Mutational analysis of a nanobody interface with a Methylocystaceae aldolase

The target is a protein from Methylocystaceae annotated as an aldolase, and the chain studied here may be a single domain of it. The site is largely helical, combining hydrophobic and aromatic side chains with several acidic ones. No experiments inform this account: every structure and every effect on binding is a computational prediction.

Target sequence: MFETRERAEEAKYVHQRDVAFHVRALRDRMFGRWAARLMGMRNEAVEHYARYLAVSDIDGDDGQLIMVVRENLADFGVVGHRASEGRLRRKLERFHDIARTHLGATP

Starting nanobody sequence: QVQLQESGGGLVQPGGSLRLSCAASGLSISMSRMSWYRQAPGKERELVATTFGAGGATQYADSVKGRFTISRDNAKNTVSLQMNSLKPEDTAVYYCNLKPLRLRDGPEYWGQGTQVTVSS

A model of the two together, with the target as the first chain:
Amino acid sequence: MFETRERAEEAKYVHQRDVAFHVRALRDRMFGRWAARLMGMRNEAVEHYARYLAVSDIDGDDGQLIMVVRENLADFGVVGHRASEGRLRRKLERFHDIARTHLGATP
Amino acid sequence: QVQLQESGGGLVQPGGSLRLSCAASGLSISMSRMSWYRQAPGKERELVATTFGAGGATQYADSVKGRFTISRDNAKNTVSLQMNSLKPEDTAVYYCNLKPLRLRDGPEYWGQGTQVTVSS
Repeated sequence: MFETRERAEEAKYVHQRDVAFHVRALRDRMFGRWAARLMGMRNEAVEHYARYLAVSDIDGDDGQLIMVVRENLADFGVVGHRASEGRLRRKLERFHDIARTHLGATP
Repeated sequence: QVQLQESGGGLVQPGGSLRLSCAASGLSISMSRMSWYRQAPGKERELVATTFGAGGATQYADSVKGRFTISRDNAKNTVSLQMNSLKPEDTAVYYCNLKPLRLRDGPEYWGQGTQVTVSS
């Protein structure tokens, strides 16, 4: 009885970590696609950039992720309010909410 | 220690072509942003082209789009810049730049540069 309940609690914990990981991965891909288009990328390049960005988010550090994207944007002339830290953070939060909703509605 | 060695520069007539190469040692380029920058006399260094990771995402400055092509060979740890339809305005020292995927993984690295001169 104790072991069965403990196993259920462990399974719930692992499931919650897996969901959070997948939400972050989806969020990062959406954020990456948006940033790529803002830099003027099209077609396959957009998906390749999104993958590049998602792979870079190993530690789950949103500040680092935003800094990488800001630097990439600046390299290609996207600066000012279009690429401010505040705007990027707000976009990341919006994509996080969208990703959570999509994956929370899926079994 | 990380080193970047550029090659392929030279003197060329307007309309000509050159292919620059950058060989990296001490660090794999497969998980790095690789870029070419250039600096003309009296001007600031400017970005020319970038390739992101192994996936092939690329981006170019407007002034070279359609004329220059960046490519990478992760097995040889090299990045190249094919420059076609060269103009006098392309005259500059061209620098190879390596930036690790995350800033925490190390500083960016620069080569010593290779001169490209386009003159009639």

Residues are numbered sequentially along each chain, without an antibody numbering scheme. In the starting model, the nanobody's CDR2 places F52 among target M41, Y49, Y52 and N72, while T50, Q59 and framework L47 meet target F76. R33 in CDR1 forms a salt bridge with target D75, and CDR3 reaches target E71 and D59. Each design mutates the current lead, initially this starting nanobody, and is compared with it.

The CDR3 mutations R102L and R104S are together expected to reduce affinity. Both arginines form salt bridges with target D59, which neither leucine nor serine can replace. The variant has no reliable binding pose, so lost charge pairing is a plausible but unconfirmed cause.

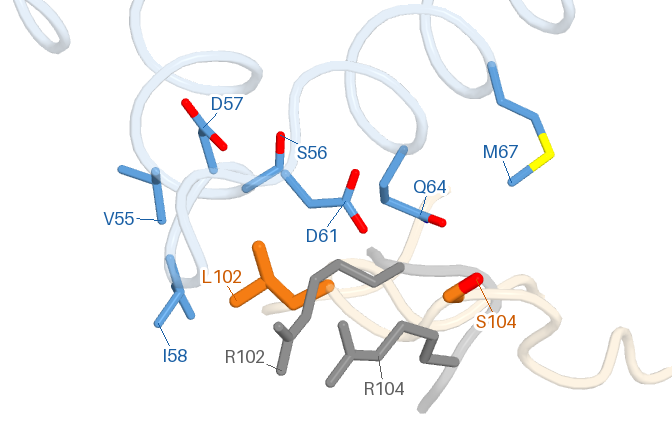
R102L and R104S are overlaid on the earlier pose near target S56, D57 and I58, with old side chains gray, new ones orange and target residues blue. In every panel, a dashed line is a polar contact in that particular model; the text goes by what most predictions agree on, which may be fewer bonds.

Combining T50S with R104S is expected to enhance affinity, and this design becomes the current lead. In CDR2, serine keeps threonine's contact with target F76 despite having one methyl group fewer, while S104 only grazes target D59. Binder F52 trades target N72 for F76, and A57 gains target A45, suggesting that CDR2 settles differently. Neither mutation is isolated, but the R104 salt bridge appears dispensable, which casts suspicion on R102L in the previous design.

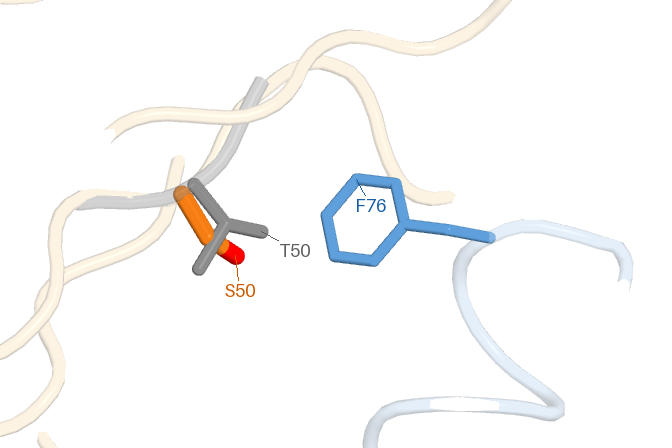
T50S is shown beside target F76.

M31A with G55K is expected to reduce affinity sharply. M31 in CDR1 only brushes target Y52 and V55, whereas the backbone of G55 in CDR2 hydrogen bonds to target H48. No dependable pose emerges. Lysine may disturb a turn suited to glycine, although shortening residue 31 could also matter.

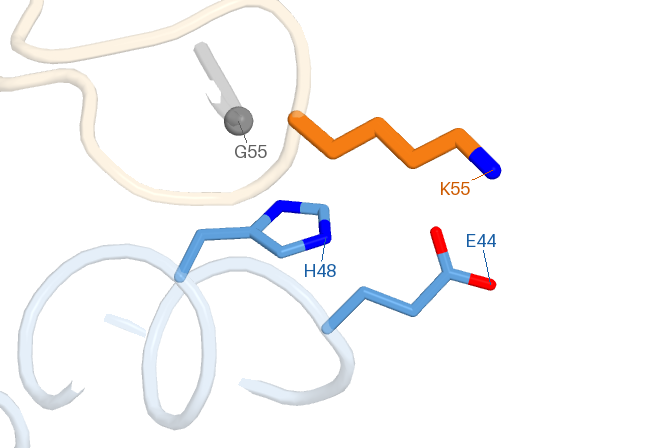
G55K is overlaid on the earlier pose near target E44 and H48.

A large reduction in affinity is expected from R33K and F52V. In the lead, R33 hydrogen bonds to target N72 and pairs with D75, and binder F52 lies against target M41, Y49, Y52 and F76. Lysine keeps the charge without arginine's broad hydrogen-bonding group, and valine cannot span the space of a phenyl ring. Either could explain why the complex becomes uncertain.

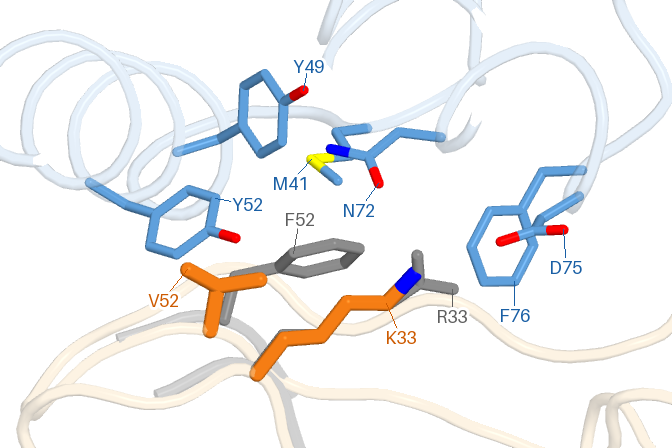
F52V and R33K are overlaid on the earlier pose with target M41, Y49, Y52, N72, D75 and F76.

S50T and A57G are expected to reduce affinity considerably. The first restores the original threonine beside target F76, and the second removes a methyl group resting on target A45, H48 and Y49. Glycine also makes CDR2 more flexible, so poorer packing and a looser loop may both contribute to the unresolved pose.

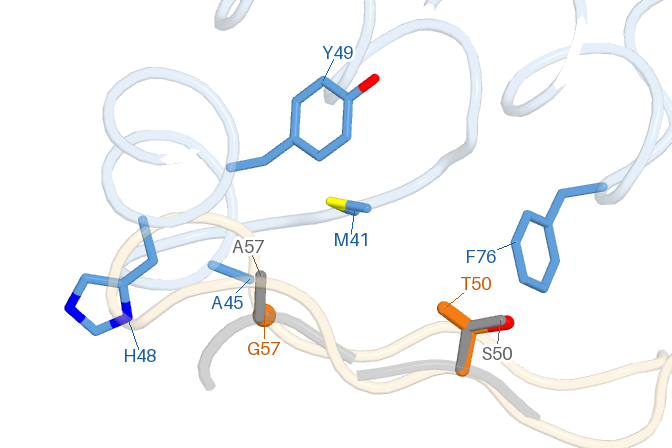
A57G and S50T are overlaid on the earlier pose with target A45, H48, Y49 and F76.

The single mutation Q59N is expected to reduce affinity. Binder Q59, in CDR2, hydrogen bonds to the backbone of target M39 and rests against F76. Asparagine offers the same amide on a shorter arm, and the absence of a trustworthy pose suggests that reach matters here.

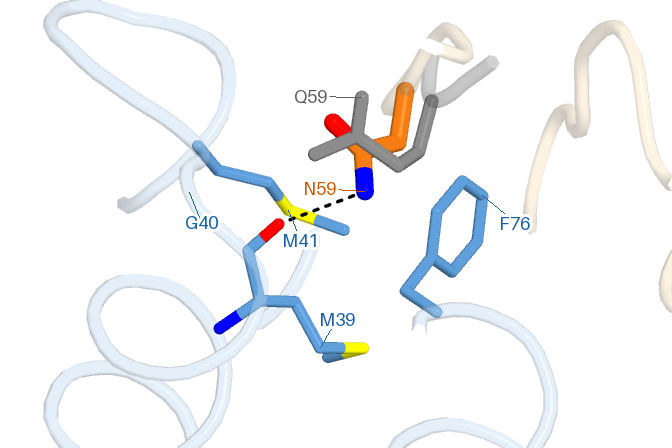
Q59N is shown with target M39, G40, M41 and F76.

With M31Y and A57T, affinity is expected to fall steeply. Tyrosine puts a bulky ring where methionine lightly touches target Y52 and V55, and threonine adds a branch where alanine already fits against target A45, H48 and Y49. Crowding at either position is conceivable, but the model cannot place this variant with certainty.

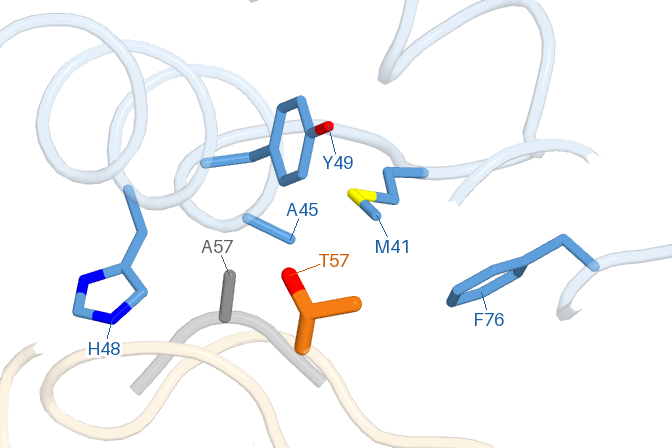
A57T is shown with target A45, H48 and Y49.

The CDR3 pair K99I and R102F is expected to reduce affinity greatly. Isoleucine cannot maintain the salt bridge from K99 to target E71, and phenylalanine replaces an arginine that now lies against target I58. No convincing complex forms, perhaps because two positive charges are withdrawn from an acidic surface.

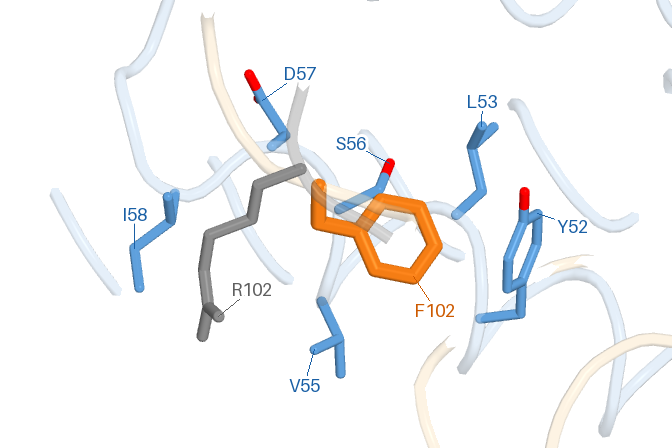
R102F is overlaid on the earlier pose near target S56, D57 and I58.

S50F together with L101R is expected to reduce affinity markedly. The small S50 already reaches target F76, leaving little apparent room for a ring. L101 in CDR3 nestles against target Y52, V55 and S56, where arginine would bring charge into a largely nonpolar contact. Either mismatch could leave the binding mode undefined, as it is here.

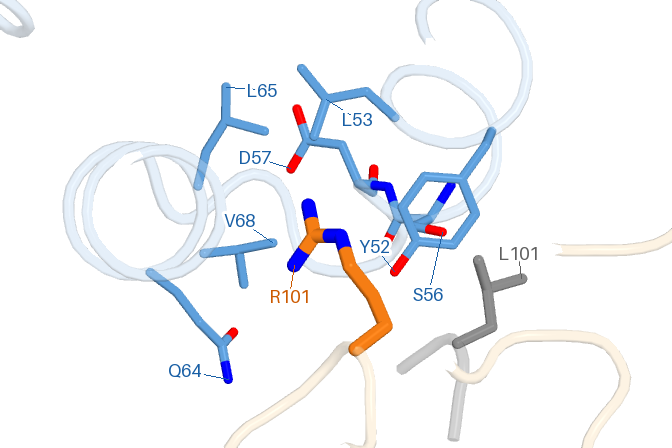
L101R is shown with target Y52, L53, S56 and V68.

On its own, S50H is expected to cause a large drop in affinity. Serine's contact with target F76 gives way to an unreliable pose. With no second mutation involved, this is more direct evidence that position 50 accommodates a ring poorly.

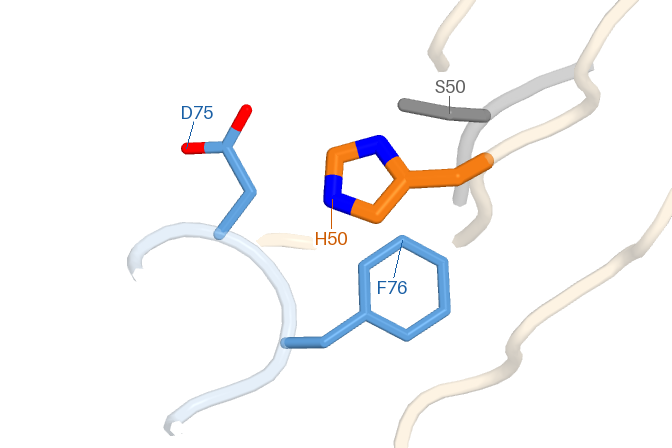
S50H is shown with target D75 and F76.

M31I and L101F are expected to reduce affinity substantially. Both residues remain hydrophobic and, in the lead, both lie by target Y52 and V55, but isoleucine branches near the backbone and phenylalanine is larger and flatter than leucine. The pose is again uncertain, suggesting that shape matters as well as hydrophobicity.

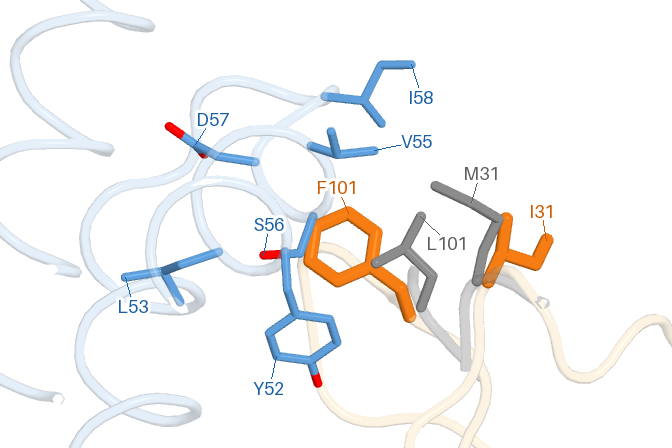
L101F and M31I are overlaid on the earlier pose near target Y52, V55 and S56.

Q59W is expected to reduce affinity strongly relative to the current lead. It replaces the amide that bonds to the target M39 backbone with a large indole beside target F76. No credible pose results, and either the added bulk or the lost hydrogen bond could be responsible in this background.

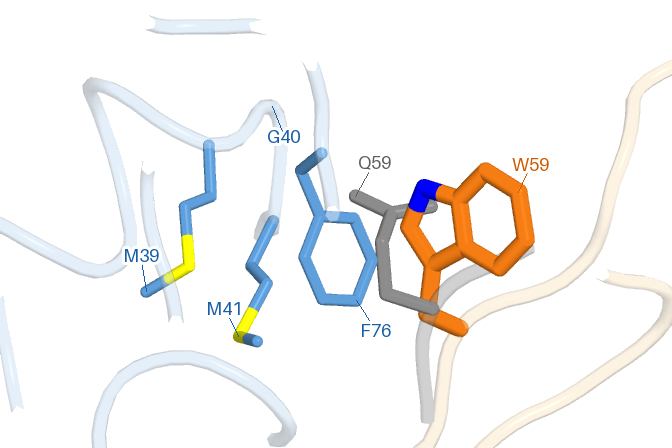
Q59W is shown with target M39, G40, M41 and F76.

For R33H with S50T, a severe reduction in affinity is expected. Histidine is shorter than arginine and mostly neutral, so it is unlikely to preserve the links to target N72 and D75. Threonine again adds a methyl group beside target F76. The interface is unresolved, and the two effects cannot be separated.

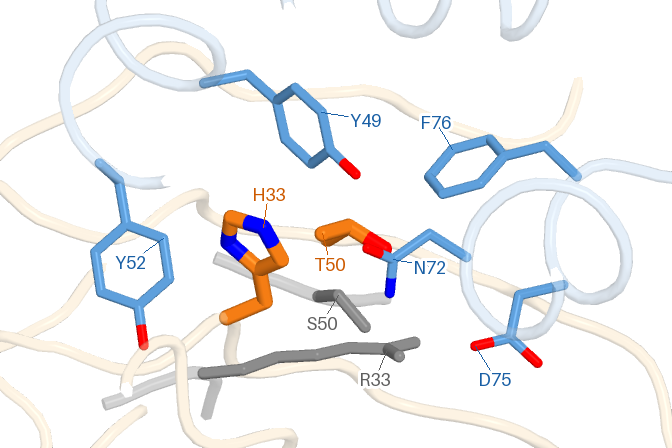
R33H and S50T are shown with target N72, D75 and F76.

A54D in CDR2 is expected to enhance affinity and is carried forward into the current lead. Alanine makes no consistent target contact, whereas aspartate lies against target H48 and hydrogen bonds to it. Binder G55 gives up its own bond to H48, and A57 loses target A45, but M31, R33 and K99 gain contacts with target S56, Y52 and E71, respectively. The benefit probably comes from giving the histidine a side-chain partner, aided by these adjustments.

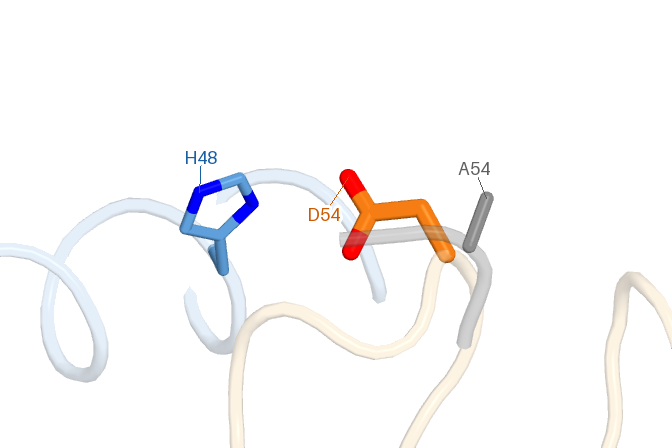
A54D is shown beside target H48.

F52W and R102L are expected to reduce affinity by a wide margin. Binder F52 is surrounded by target M41, Y49, Y52 and N72, a space that may be too tight for tryptophan. R102 now only skims target S56, I58 and Q64, though its charge may still count. Without a secure pose, neither explanation can be preferred.

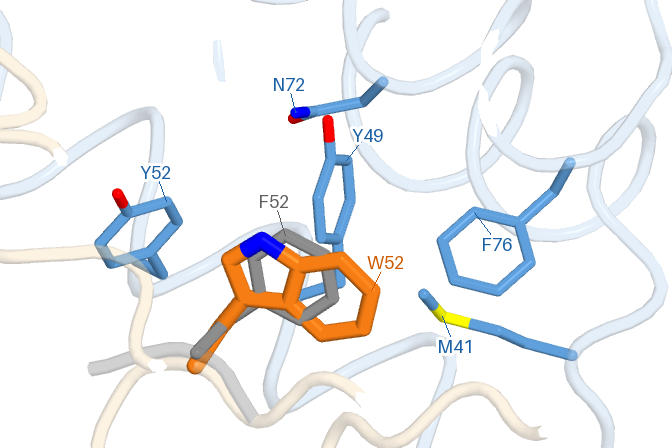
F52W is overlaid on the earlier pose with target M41, Y49, Y52 and N72.

Introducing F52T and A57Y is expected to reduce affinity heavily. Binder F52 and A57 both contact target M41 and Y49, and the mutations exchange their large and small roles. The complex becomes indeterminate, suggesting that a ring at position 57 cannot stand in for one at 52.

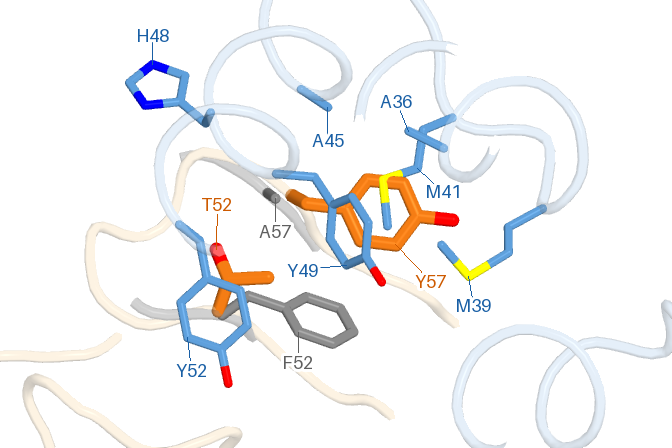
A57Y and F52T are overlaid on the earlier pose with target M41, H48, Y49 and Y52.

R33H paired with G56R is expected to bring a major reduction in affinity. R33 holds a salt bridge to target D75 and a backbone hydrogen bond with target Y52, while binder G56 in CDR2 sits at the fringe of target A45 and H48. The pose is doubtful. All the designs replacing R33 fare poorly, though each carries another mutation, here the loss of a loop glycine.

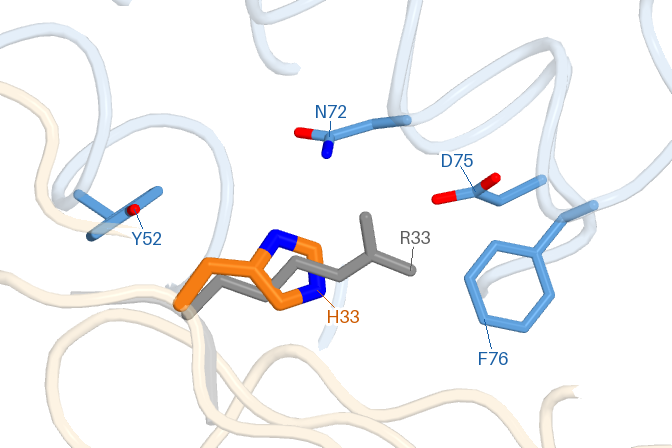
R33H is overlaid on the earlier pose with target Y52, N72, D75 and F76.

M31L with Q59W is expected to enhance affinity, and both mutations are retained. L31 rests on target V55, where methionine contacted S56. W59 gives up the hydrogen bond to target M39 but keeps contact with F76, which binder R33 now also meets. Leucine against valine and indole against phenylalanine are sensible nonpolar pairings. Since Q59W alone fared poorly earlier, its acceptance may depend on L31, D54 or both, and the contacts do not explain the reversal.

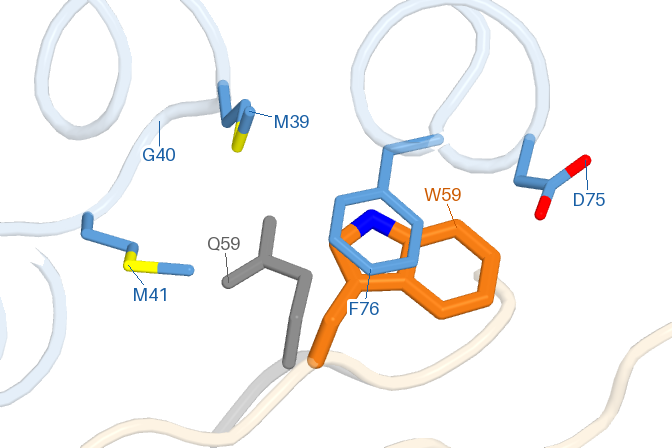
Q59W is shown with target M39, M41, D75 and F76.

This design is the best overall, carrying M31L, T50S, A54D, Q59W and R104S. It is expected to have much higher affinity than the starting nanobody, and its interface is predicted with confidence. In this model D54 also forms a salt bridge with target R51.

Final nanobody sequence: QVQLQESGGGLVQPGGSLRLSCAASGLSISLSRMSWYRQAPGKERELVASTFGDGGATWYADSVKGRFTISRDNAKNTVSLQMNSLKPEDTAVYYCNLKPLRLSDGPEYWGQGTQVTVSS

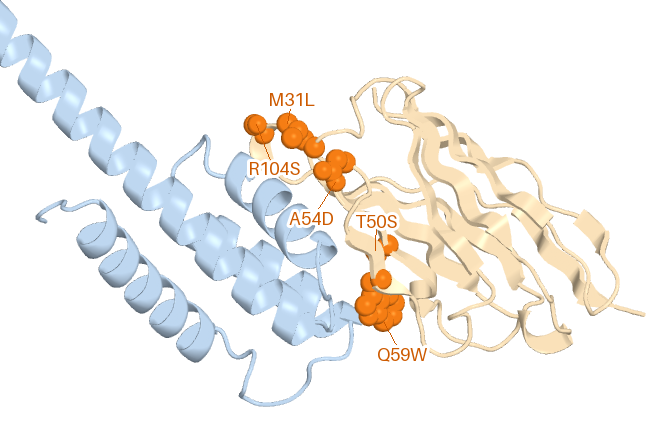
The final complex shows the target in pale blue, the nanobody in pale orange and side chains differing from the start as orange spheres.

For this target, the predictions favor a closely fitted CDR2, with phenylalanine at binder position 52 among target M41, Y49 and Y52, alanine at 57 beside it, and aspartate at 54 facing target H48 and R51. Target F76 is best met by binder L47, a small serine at 50 and, in the company of L31 and D54, tryptophan at 59. Leucines at binder 31 and 101 suit the patch around target Y52, V55 and S56. The predictions also favor keeping binder R33 opposite target D75, K99 near target E71, and R102, whereas R104 is expendable. They disfavor a ring at binder 50 and asparagine at 59 and, less certainly because the evidence comes from paired mutations, resizing residues 52, 57 or 101 or replacing the glycines at 55 and 56 with long basic side chains.